# Reviewing a minibinder against a DUF2023 protein

## The starting design

The starting design is an arginine-rich minibinder of 84 residues, built from three helices. Its target is a DUF2023 domain-containing protein from Chlorobiaceae, and modelling cannot say with confidence how the binder sits on it.

Target sequence: MKVLIHHIYEYRKGLRSLVMHTLPARFGEEATRKLRHYGIDYHIYDFGKSHINVFFGAPECVAVVRSICASKKLKALTPEEDFVLGSMLGYDIRKQCERYLKKCESAAIADPAMHKCA

Starting binder: GISQRDQVLLNTAIFLIVSRARRSRRGPSRRDIRKLLRRVRRLKRRYGARETNEIVRAFFRIQEARMRPADRARLARALREVLS

Structure prediction before any mutation:
Amino acid sequence: MKVLIHHIYEYRKGLRSLVMHTLPARFGEEATRKLRHYGIDYHIYDFGKSHINVFFGAPECVAVVRSICASKKLKALTPEEDFVLGSMLGYDIRKQCERYLKKCESAAIADPAMHKCA
Amino acid sequence: GISQRDQVLLNTAIFLIVSRARRSRRGPSRRDIRKLLRRVRRLKRRYGARETNEIVRAFFRIQEARMRPADRARLARALREVLS
């Protein structure tokens, strides 16, 4: 919980647009209660039995997370979805562009009908 | 340069308008286009036309594969007018 509180502070200072924080599932209610106290939008992504991912941040960023993660694993994101998620999480945009182009190149090999990437 | 926060919010806005346009038979709504253009105008005032144009084009290009050709043309035309 101390790490979550620090991430909330970073978000409130404007240093981050979206945070993903992994917690033991038993802390999920306490974590969401804290986020609601500060009026912060969030989404719980449950990928395991013992741990959860808490996404929180700007309303638009959380809306994207809900949309792209609703019924699929993070591994199944399209290159465009992966790119927007990485940018929201604060990764270097140049590195995210390189990752995007590499994913589009791999997708073109597997499915030649895919459009060329930037 | 353009702050990371402003870049992220622009990218997120473009992703959302494209997502809603895909679900709509008529493409992007006039309201969504106006909201996007207001954001781009704010960026242009703060950072200048050249920097804003570069980042808008880069982020828009990434979303092109998700758009019908007519919707892409409508959005591109609107963005060109604001960035001229």

All structures and effects described here come from computation, with no experiment behind them.

## Binder helices 1 and 3

Were the binder to take on Q7L, the first trial, the predicted result would be a loss of binding. The mutation replaces a polar amide in helix 1 with a hydrophobic side chain. Neither version settles on the target, so contacts cannot explain the drop.

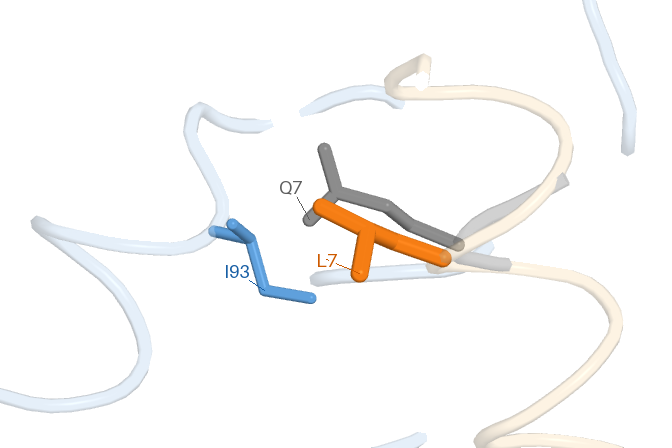
Q7L beside target Ile93, with the old side chain in gray, the new one in orange and the target in blue. Each close-up shows one of several predicted models, with close polar atoms joined by dashes; the text counts only contacts that most of the models share.

Predicted binding after I62K is weaker. This trial puts a charge in place of a branched hydrocarbon in helix 3. The placement remains uncertain, and the starting design stays the current lead.

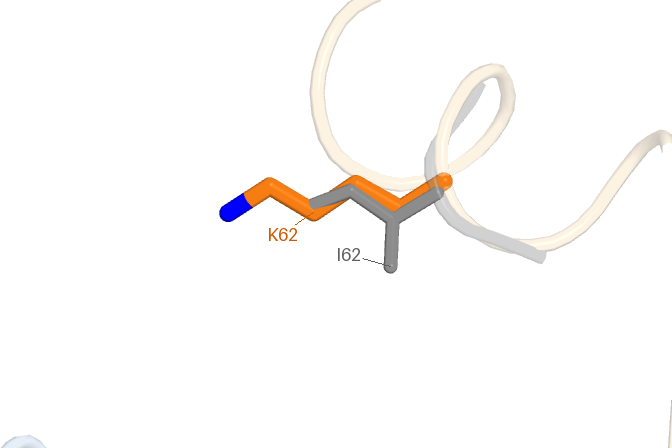
I62K, with the old binder laid onto the new pose and no target residue near enough to draw.

The prediction for R61F can be summed up as far better. The binder now finds a definite position, with the backbone of its Phe61 hydrogen bonding to target Lys116. That bond needs no particular side chain, so the benefit may come from removing a positive charge near the lysine, or from offering a ring to the target's C-terminal tail. This design becomes the current lead.

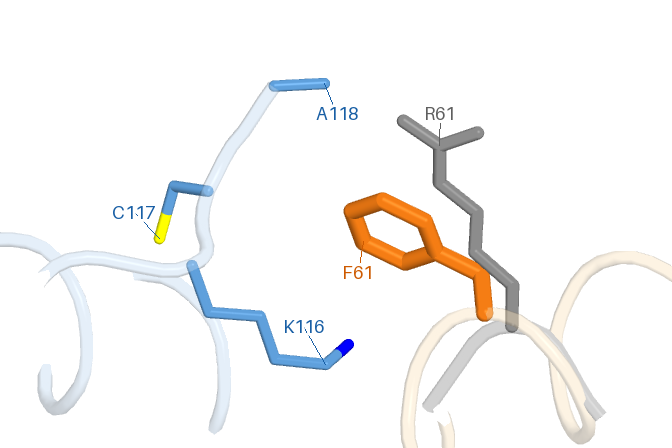
R61F with target Lys116, Cys117 and Ala118.

## Helix 1 and the target surface from Glu60 to Ser87

In terms of predicted binding, T12A is a large improvement over the current lead. Binder Thr12 rests against target Glu60 and Cys61, while alanine keeps only Glu60. Elsewhere, binder Asn11 reaches target Val84, binder Ser19 hydrogen bonds to target Ser67, and binder Arg39 forms a salt bridge with target Glu60. The smaller, helix-favoring residue probably lets helix 1 seat more closely. T12A is carried forward.

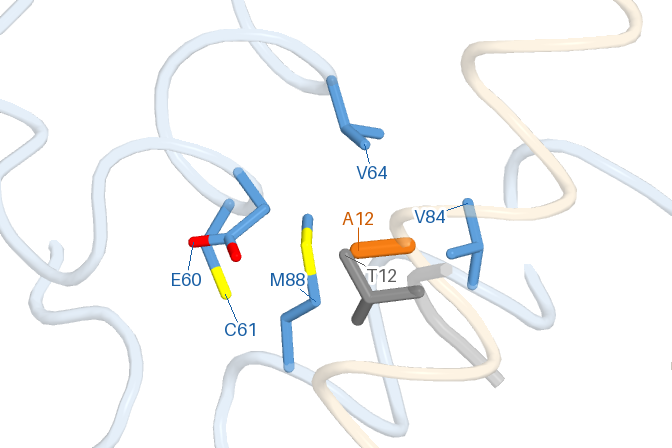
T12A with target Glu60, Cys61, Val64, Val84 and Met88.

Given F15L+L16Y+F59Y, the model expects greatly diminished binding. In the current lead, binder Phe15 covers target Val64, Ile68, Glu81 and Val84, binder Leu16 meets target Glu60, Ala63 and Val64, and binder Phe59 leans on target Phe83 and Ile93. With these largely hydrophobic contacts disturbed together, the binder has no reliable placement, and no single mutation can be blamed.

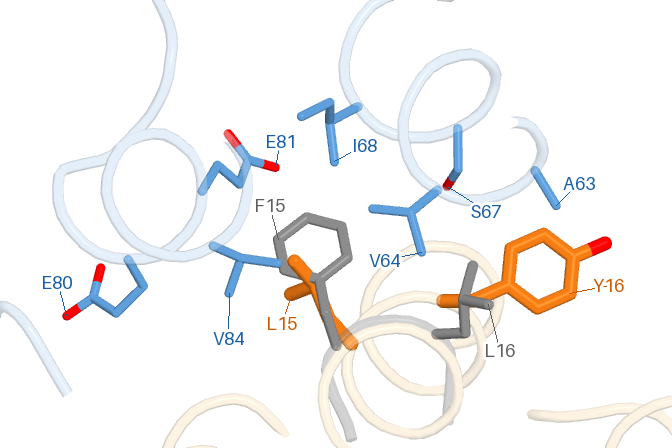
F15L and L16Y with target residues including Ala63, Val64, Ile68 and Val84.

Were the binder to take on N11L+F15Y+Q63L, the expected result would be an improvement in binding. Binder Leu11 gives up the asparagine's hydrogen bond to target Ser87 but still lies against target Phe83 and Val84, which plausibly prefer a hydrocarbon. Binder Tyr15 keeps target Val64, Ile68 and Val84 while leaving Glu81. Binder position 63 stays marginal, grazing target Glu80 and Val84 instead of Glu80 and Lys116. Although the backbone of binder Ile62 loses a hydrogen bond to target Tyr100, the set enters the current lead, with the credit undivided.

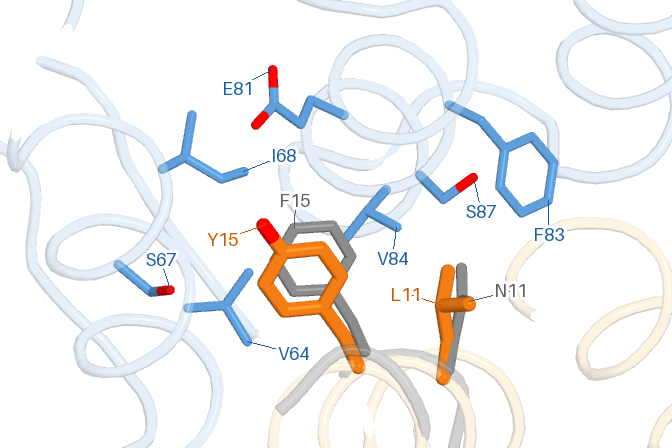
F15Y and N11L with target residues including Val64, Ile68, Phe83, Val84 and Ser87.

## Helix 3, target Phe83 and the target's tail

Modelled binding after F59Y+L63N is much weaker. Binder Tyr59 keeps target Phe83 but loses Ile93, and binder Asn63 gives up the leucine's light contacts. Binder Val8 gains target Ser17, while the hydrogen bond from binder Ser19 to target Ser67 disappears. Both mutations add polarity beside hydrophobic target residues, which may be the cost.

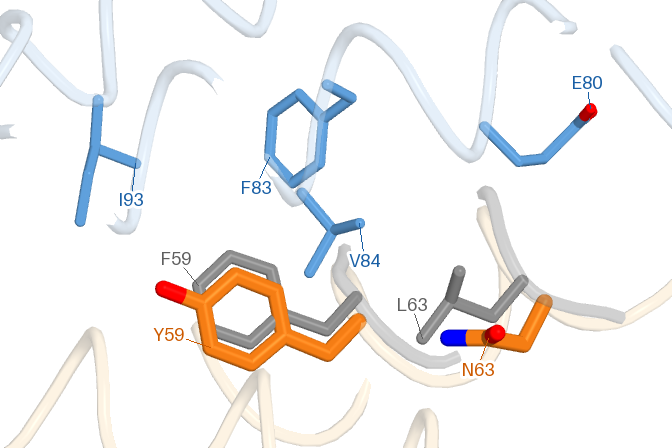
F59Y and L63N with target Glu80, Phe83, Val84 and Ile93.

In a word, the prediction for A65R is neutral. Binder Ala65 sits against target Glu80 and Lys116, whereas arginine only brushes target Tyr100 and Met114. Binder Arg66 gains a hydrogen bond to target Thr78, and binder Phe61 loses its backbone bond to target Lys116. These shifts seem to cancel, and the current lead stands.

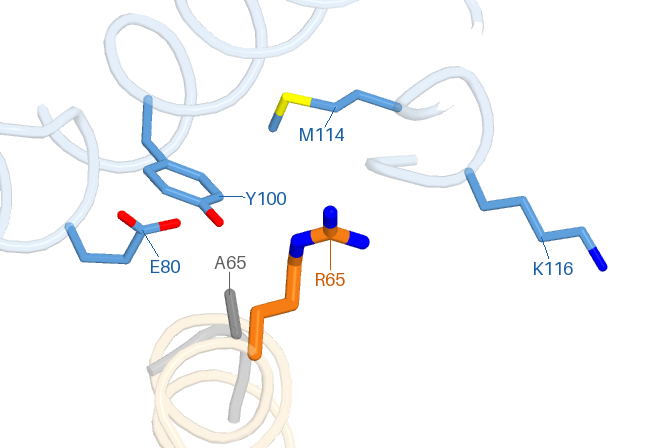
A65R with target Glu80, Tyr100, Met114 and Lys116.

For predicted binding, E64Q is neither a gain nor a loss relative to the current lead. Neutralizing binder Glu64 removes its salt bridge with target Lys116, which also loses binder Phe61's backbone bond and contact with binder Ala65. Binder Leu16 leaves target Glu60, and binder Arg66 again finds target Thr78. The polar links to Lys116 appear dispensable, perhaps because water competes for them. Glutamate is retained.

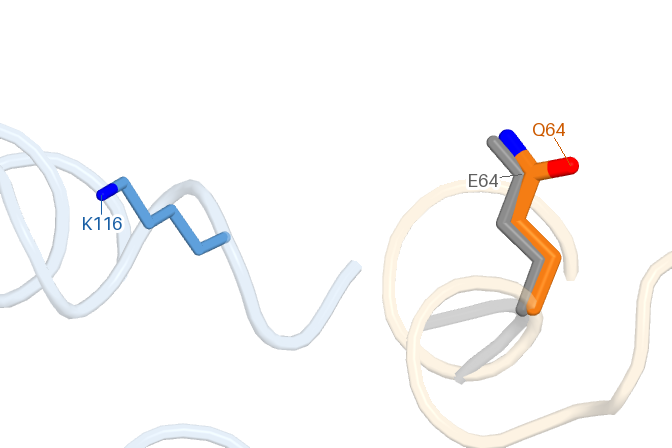
E64Q with target Lys116.

Given I62G, the model expects sharply diminished binding. Binder Ile62 nestles against target Phe83 and Tyr100, and without that side chain the binder's position becomes uncertain. Glycine also destabilizes helices, so both lost packing and a looser helix 3 may contribute. The earlier result with lysine likewise fits a need for a hydrophobic side chain here.

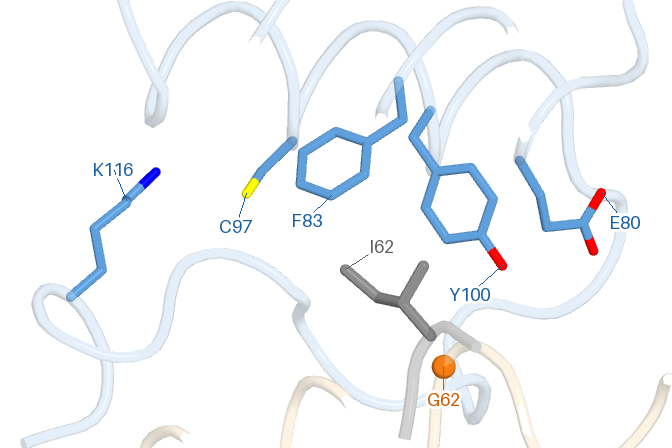
I62G with target residues including Phe83, Cys97 and Tyr100.

## Around target Ser67, Glu80 and Val84

Were the binder to take on S19A+R66M, the predicted result would be an improvement in binding. Binder Ala19 trades the serine's hydrogen bond to target Ser67 for a glancing contact. Binder Arg66 lies against target Glu80 but also near the positive charge of target Lys72, and methionine keeps the packing without that repulsion. Charge relief is a plausible reason, though alanine may also steady helix 1. Both mutations join the current lead.

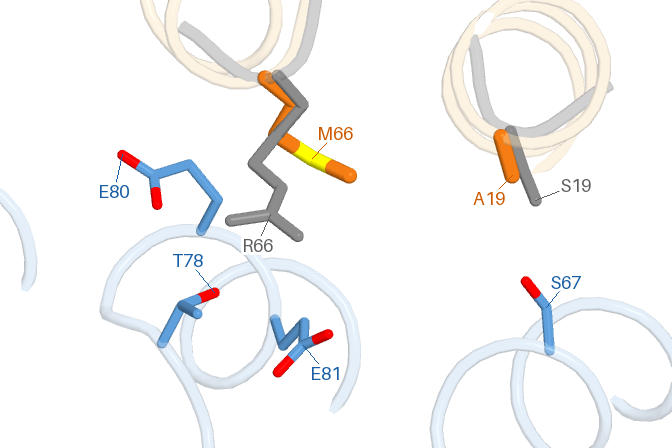
R66M and S19A with target Ser67, Thr78, Glu80 and Glu81.

Binding after L11N+Y15F is computed to be weaker. This trial restores the original binder residues: Asn11 regains its hydrogen bond to target Ser87 but lacks the leucine's packing against target Phe83 and Val84, and Phe15 recovers target Glu81. Binder Leu63 also settles onto target Val84. The result supports binder Leu11 and Tyr15 as a pair, without showing which matters more.

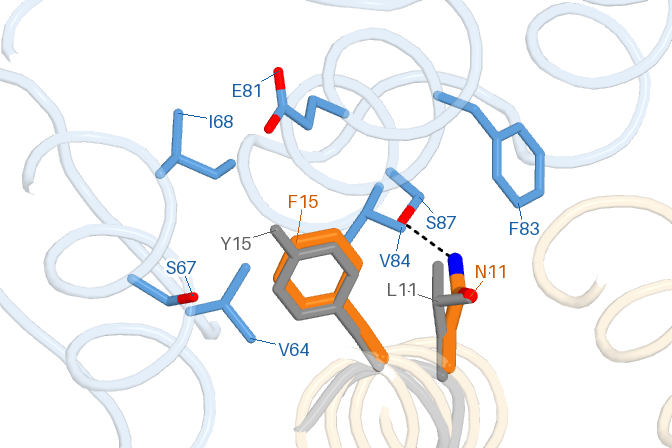
Y15F and L11N with target residues including Val64, Glu81, Phe83, Val84 and Ser87.

Summed up in a word, A65R on the current lead is modelled as neutral. The alanine's contact with target Glu80 gives way to fleeting ones with target Glu80, Tyr100, Cys104 and His115. The long side chain seems to find room but no firm partner, and alanine stays.

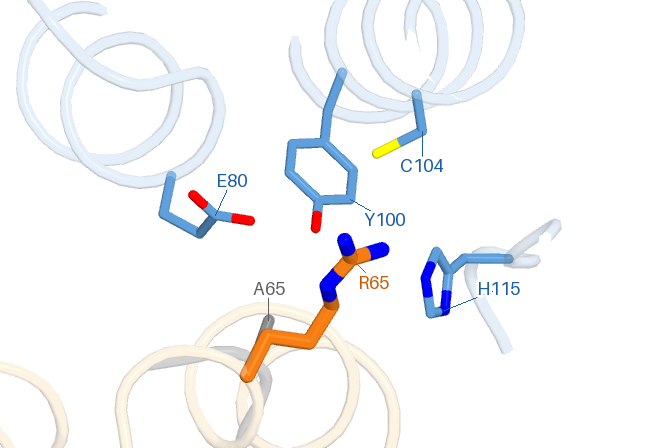
A65R with target Glu80, Tyr100, Cys104 and His115.

## The target's aromatic patch and its neighbors

In terms of expected binding, F61L+I62M+L63M is a long step backward from the current lead. Binder Phe61 lies along target Lys116, Cys117 and Ala118, and leucine holds none of them. Binder Met62 preserves the contacts with target Phe83 and Tyr100, and binder Met63 presses against target Glu80. Helix 1 picks up target Ser87 and Glu81, but binder Phe59 loses target Ile93 and binder Ala65 loses target Glu80. The missing ring is a natural suspect, though the flexible methionines may share the blame.

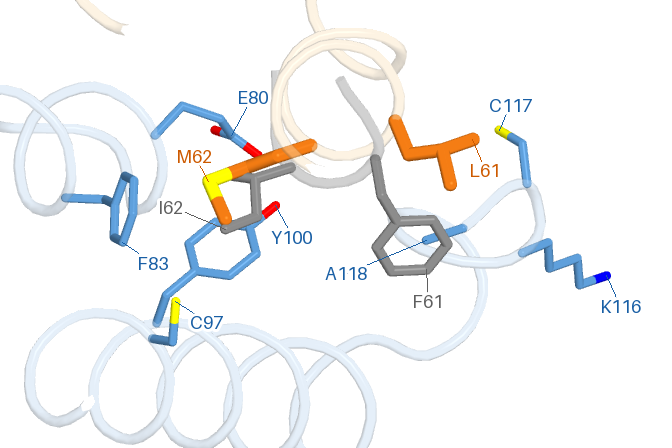
I62M and F61L with target residues including Phe83, Tyr100, Lys116, Cys117 and Ala118.

Given F59H, the model expects diminished binding. Binder Phe59 rests on target Phe83 and Ile93, while the smaller, more polar histidine makes no lasting contact. This single mutation suggests that the site prefers a nonpolar ring, in keeping with both trials that included tyrosine there.

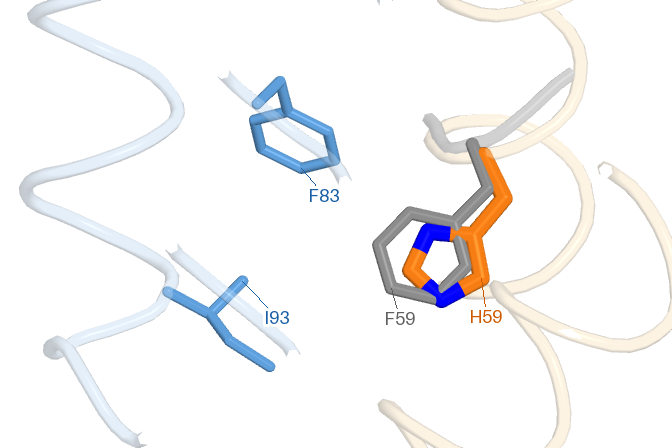
F59H with target Phe83 and Ile93.

Were the binder to take on A12H+I62F, the predicted result would be a large loss of binding. Binder Ala12 sits against target Glu60 and binder Ile62 against target Phe83 and Tyr100, but with both enlarged the model cannot place the binder with any certainty. Crowding at either site is a likely cause.

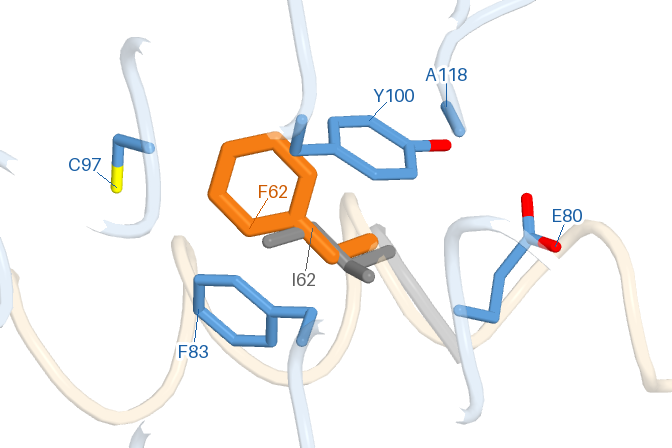
I62F with target residues including Phe83, Cys97 and Tyr100.

## Helix 2 and the edges of the interface

Predicted binding after I33V is about the same. Neither side chain at this helix 2 position engages the target. Binder Ala12 gains target Cys61 and binder Phe59 loses target Ile93, so that Ile93 contact alone may not be essential. The current lead is unchanged.

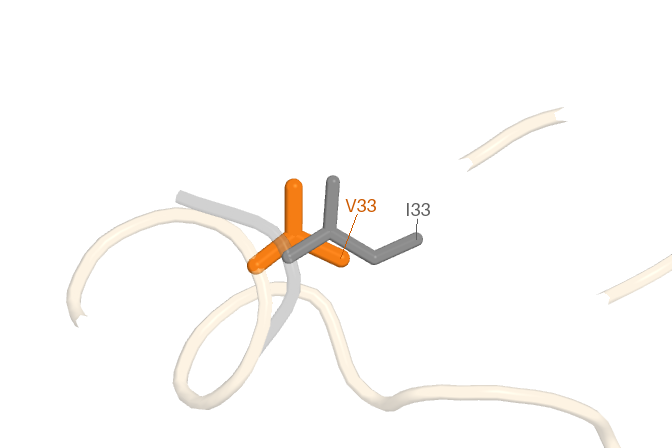
I33V, with no target residue near enough to draw.

The model's verdict on Q7F+R39Y is, in brief, far worse. Binder Phe7 meets target Ile93 as the glutamine does, but binder Tyr39 no longer reaches the target, ending the salt bridge with its Glu60. Binder Gln4 gains a hydrogen bond to the backbone of target Gly90, while binder Phe59 and Met66 lose target Ile93 and Glu80, respectively. The broken salt bridge may explain the drop, but leucine at binder position 7 also fares poorly in the starting design, so either mutation could be responsible.

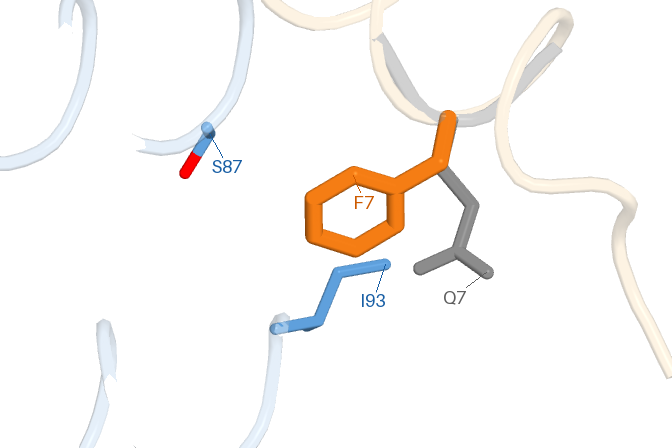
Q7F with target Ser87 and Ile93.

In modelled binding, L11A+F61L+A65N is a step backward from the current lead. Binder Ala11 only skims target Val84, where leucine covers Phe83 and Val84, and binder Leu61 again fails to hold the target's tail. Binder Asn65 exchanges contact with target Glu80 for a hydrogen bond to target Tyr100. Binder Ile62 adds a backbone bond to that tyrosine and contact with target Cys97, and binder Tyr15 reaches target Glu81. These additions apparently do not make up for the lost hydrophobic packing.

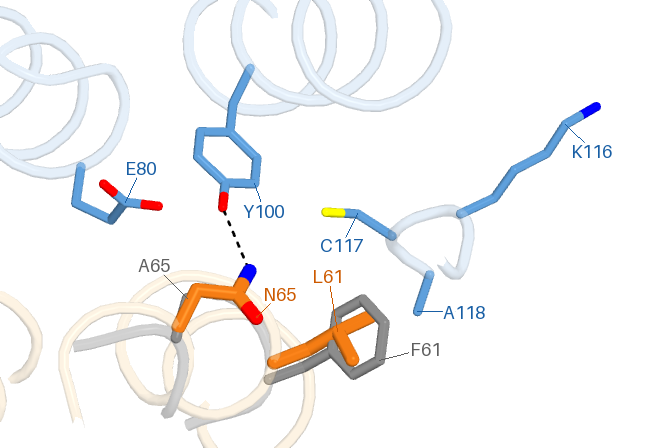
A65N and F61L with target Glu80, Tyr100, Lys116, Cys117 and Ala118.

## What the target wants

The best design overall carries N11L+T12A+F15Y+S19A+R61F+Q63L+R66M. It is predicted to bind far better than the start, with a confidently modelled interface.

Final binder: GISQRDQVLLLAAIYLIVARARRSRRGPSRRDIRKLLRRVRRLKRRYGARETNEIVRAFFFILEAMMRPADRARLARALREVLS

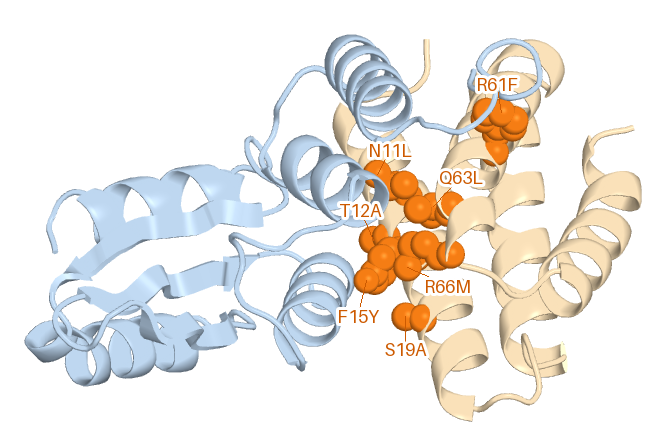
The final complex, with the target in pale blue, the binder in pale orange and side chains that differ from the start as orange spheres.

The predictions favor a largely hydrophobic face built from binder helices 1 and 3. On helix 1, they favor a small alanine at position 12 beside target Glu60, and the pairing of Leu11 and Tyr15 over target Val64, Ile68, Phe83 and Val84. Binder Leu16 extends this face to target Ala63, though it is never changed alone.

On helix 3, they favor a nonpolar ring at position 59 against target Phe83, phenylalanine at 61 along the target's tail, and isoleucine at 62 against target Phe83 and Tyr100. Uncharged Met66 near target Lys72 is favored in combination with binder Ala19.

At the edges, the modelled interface has binder Gln4 and Gln7 against target Ile93, binder Arg23 hydrogen bonded to target Ser67, and binder Arg39 paired with target Glu60. Their individual worth is unresolved, while binder positions 33, 64 and 65 tolerate the single mutations tried.

The predictions disfavor polar rings at binder position 59, arginine at 61, and glycine or lysine at 62. On the weaker evidence of combined trials, they also caution against leucine at 61, enlarging 12 and 62 together, and giving up hydrophobic packing for an extra hydrogen bond.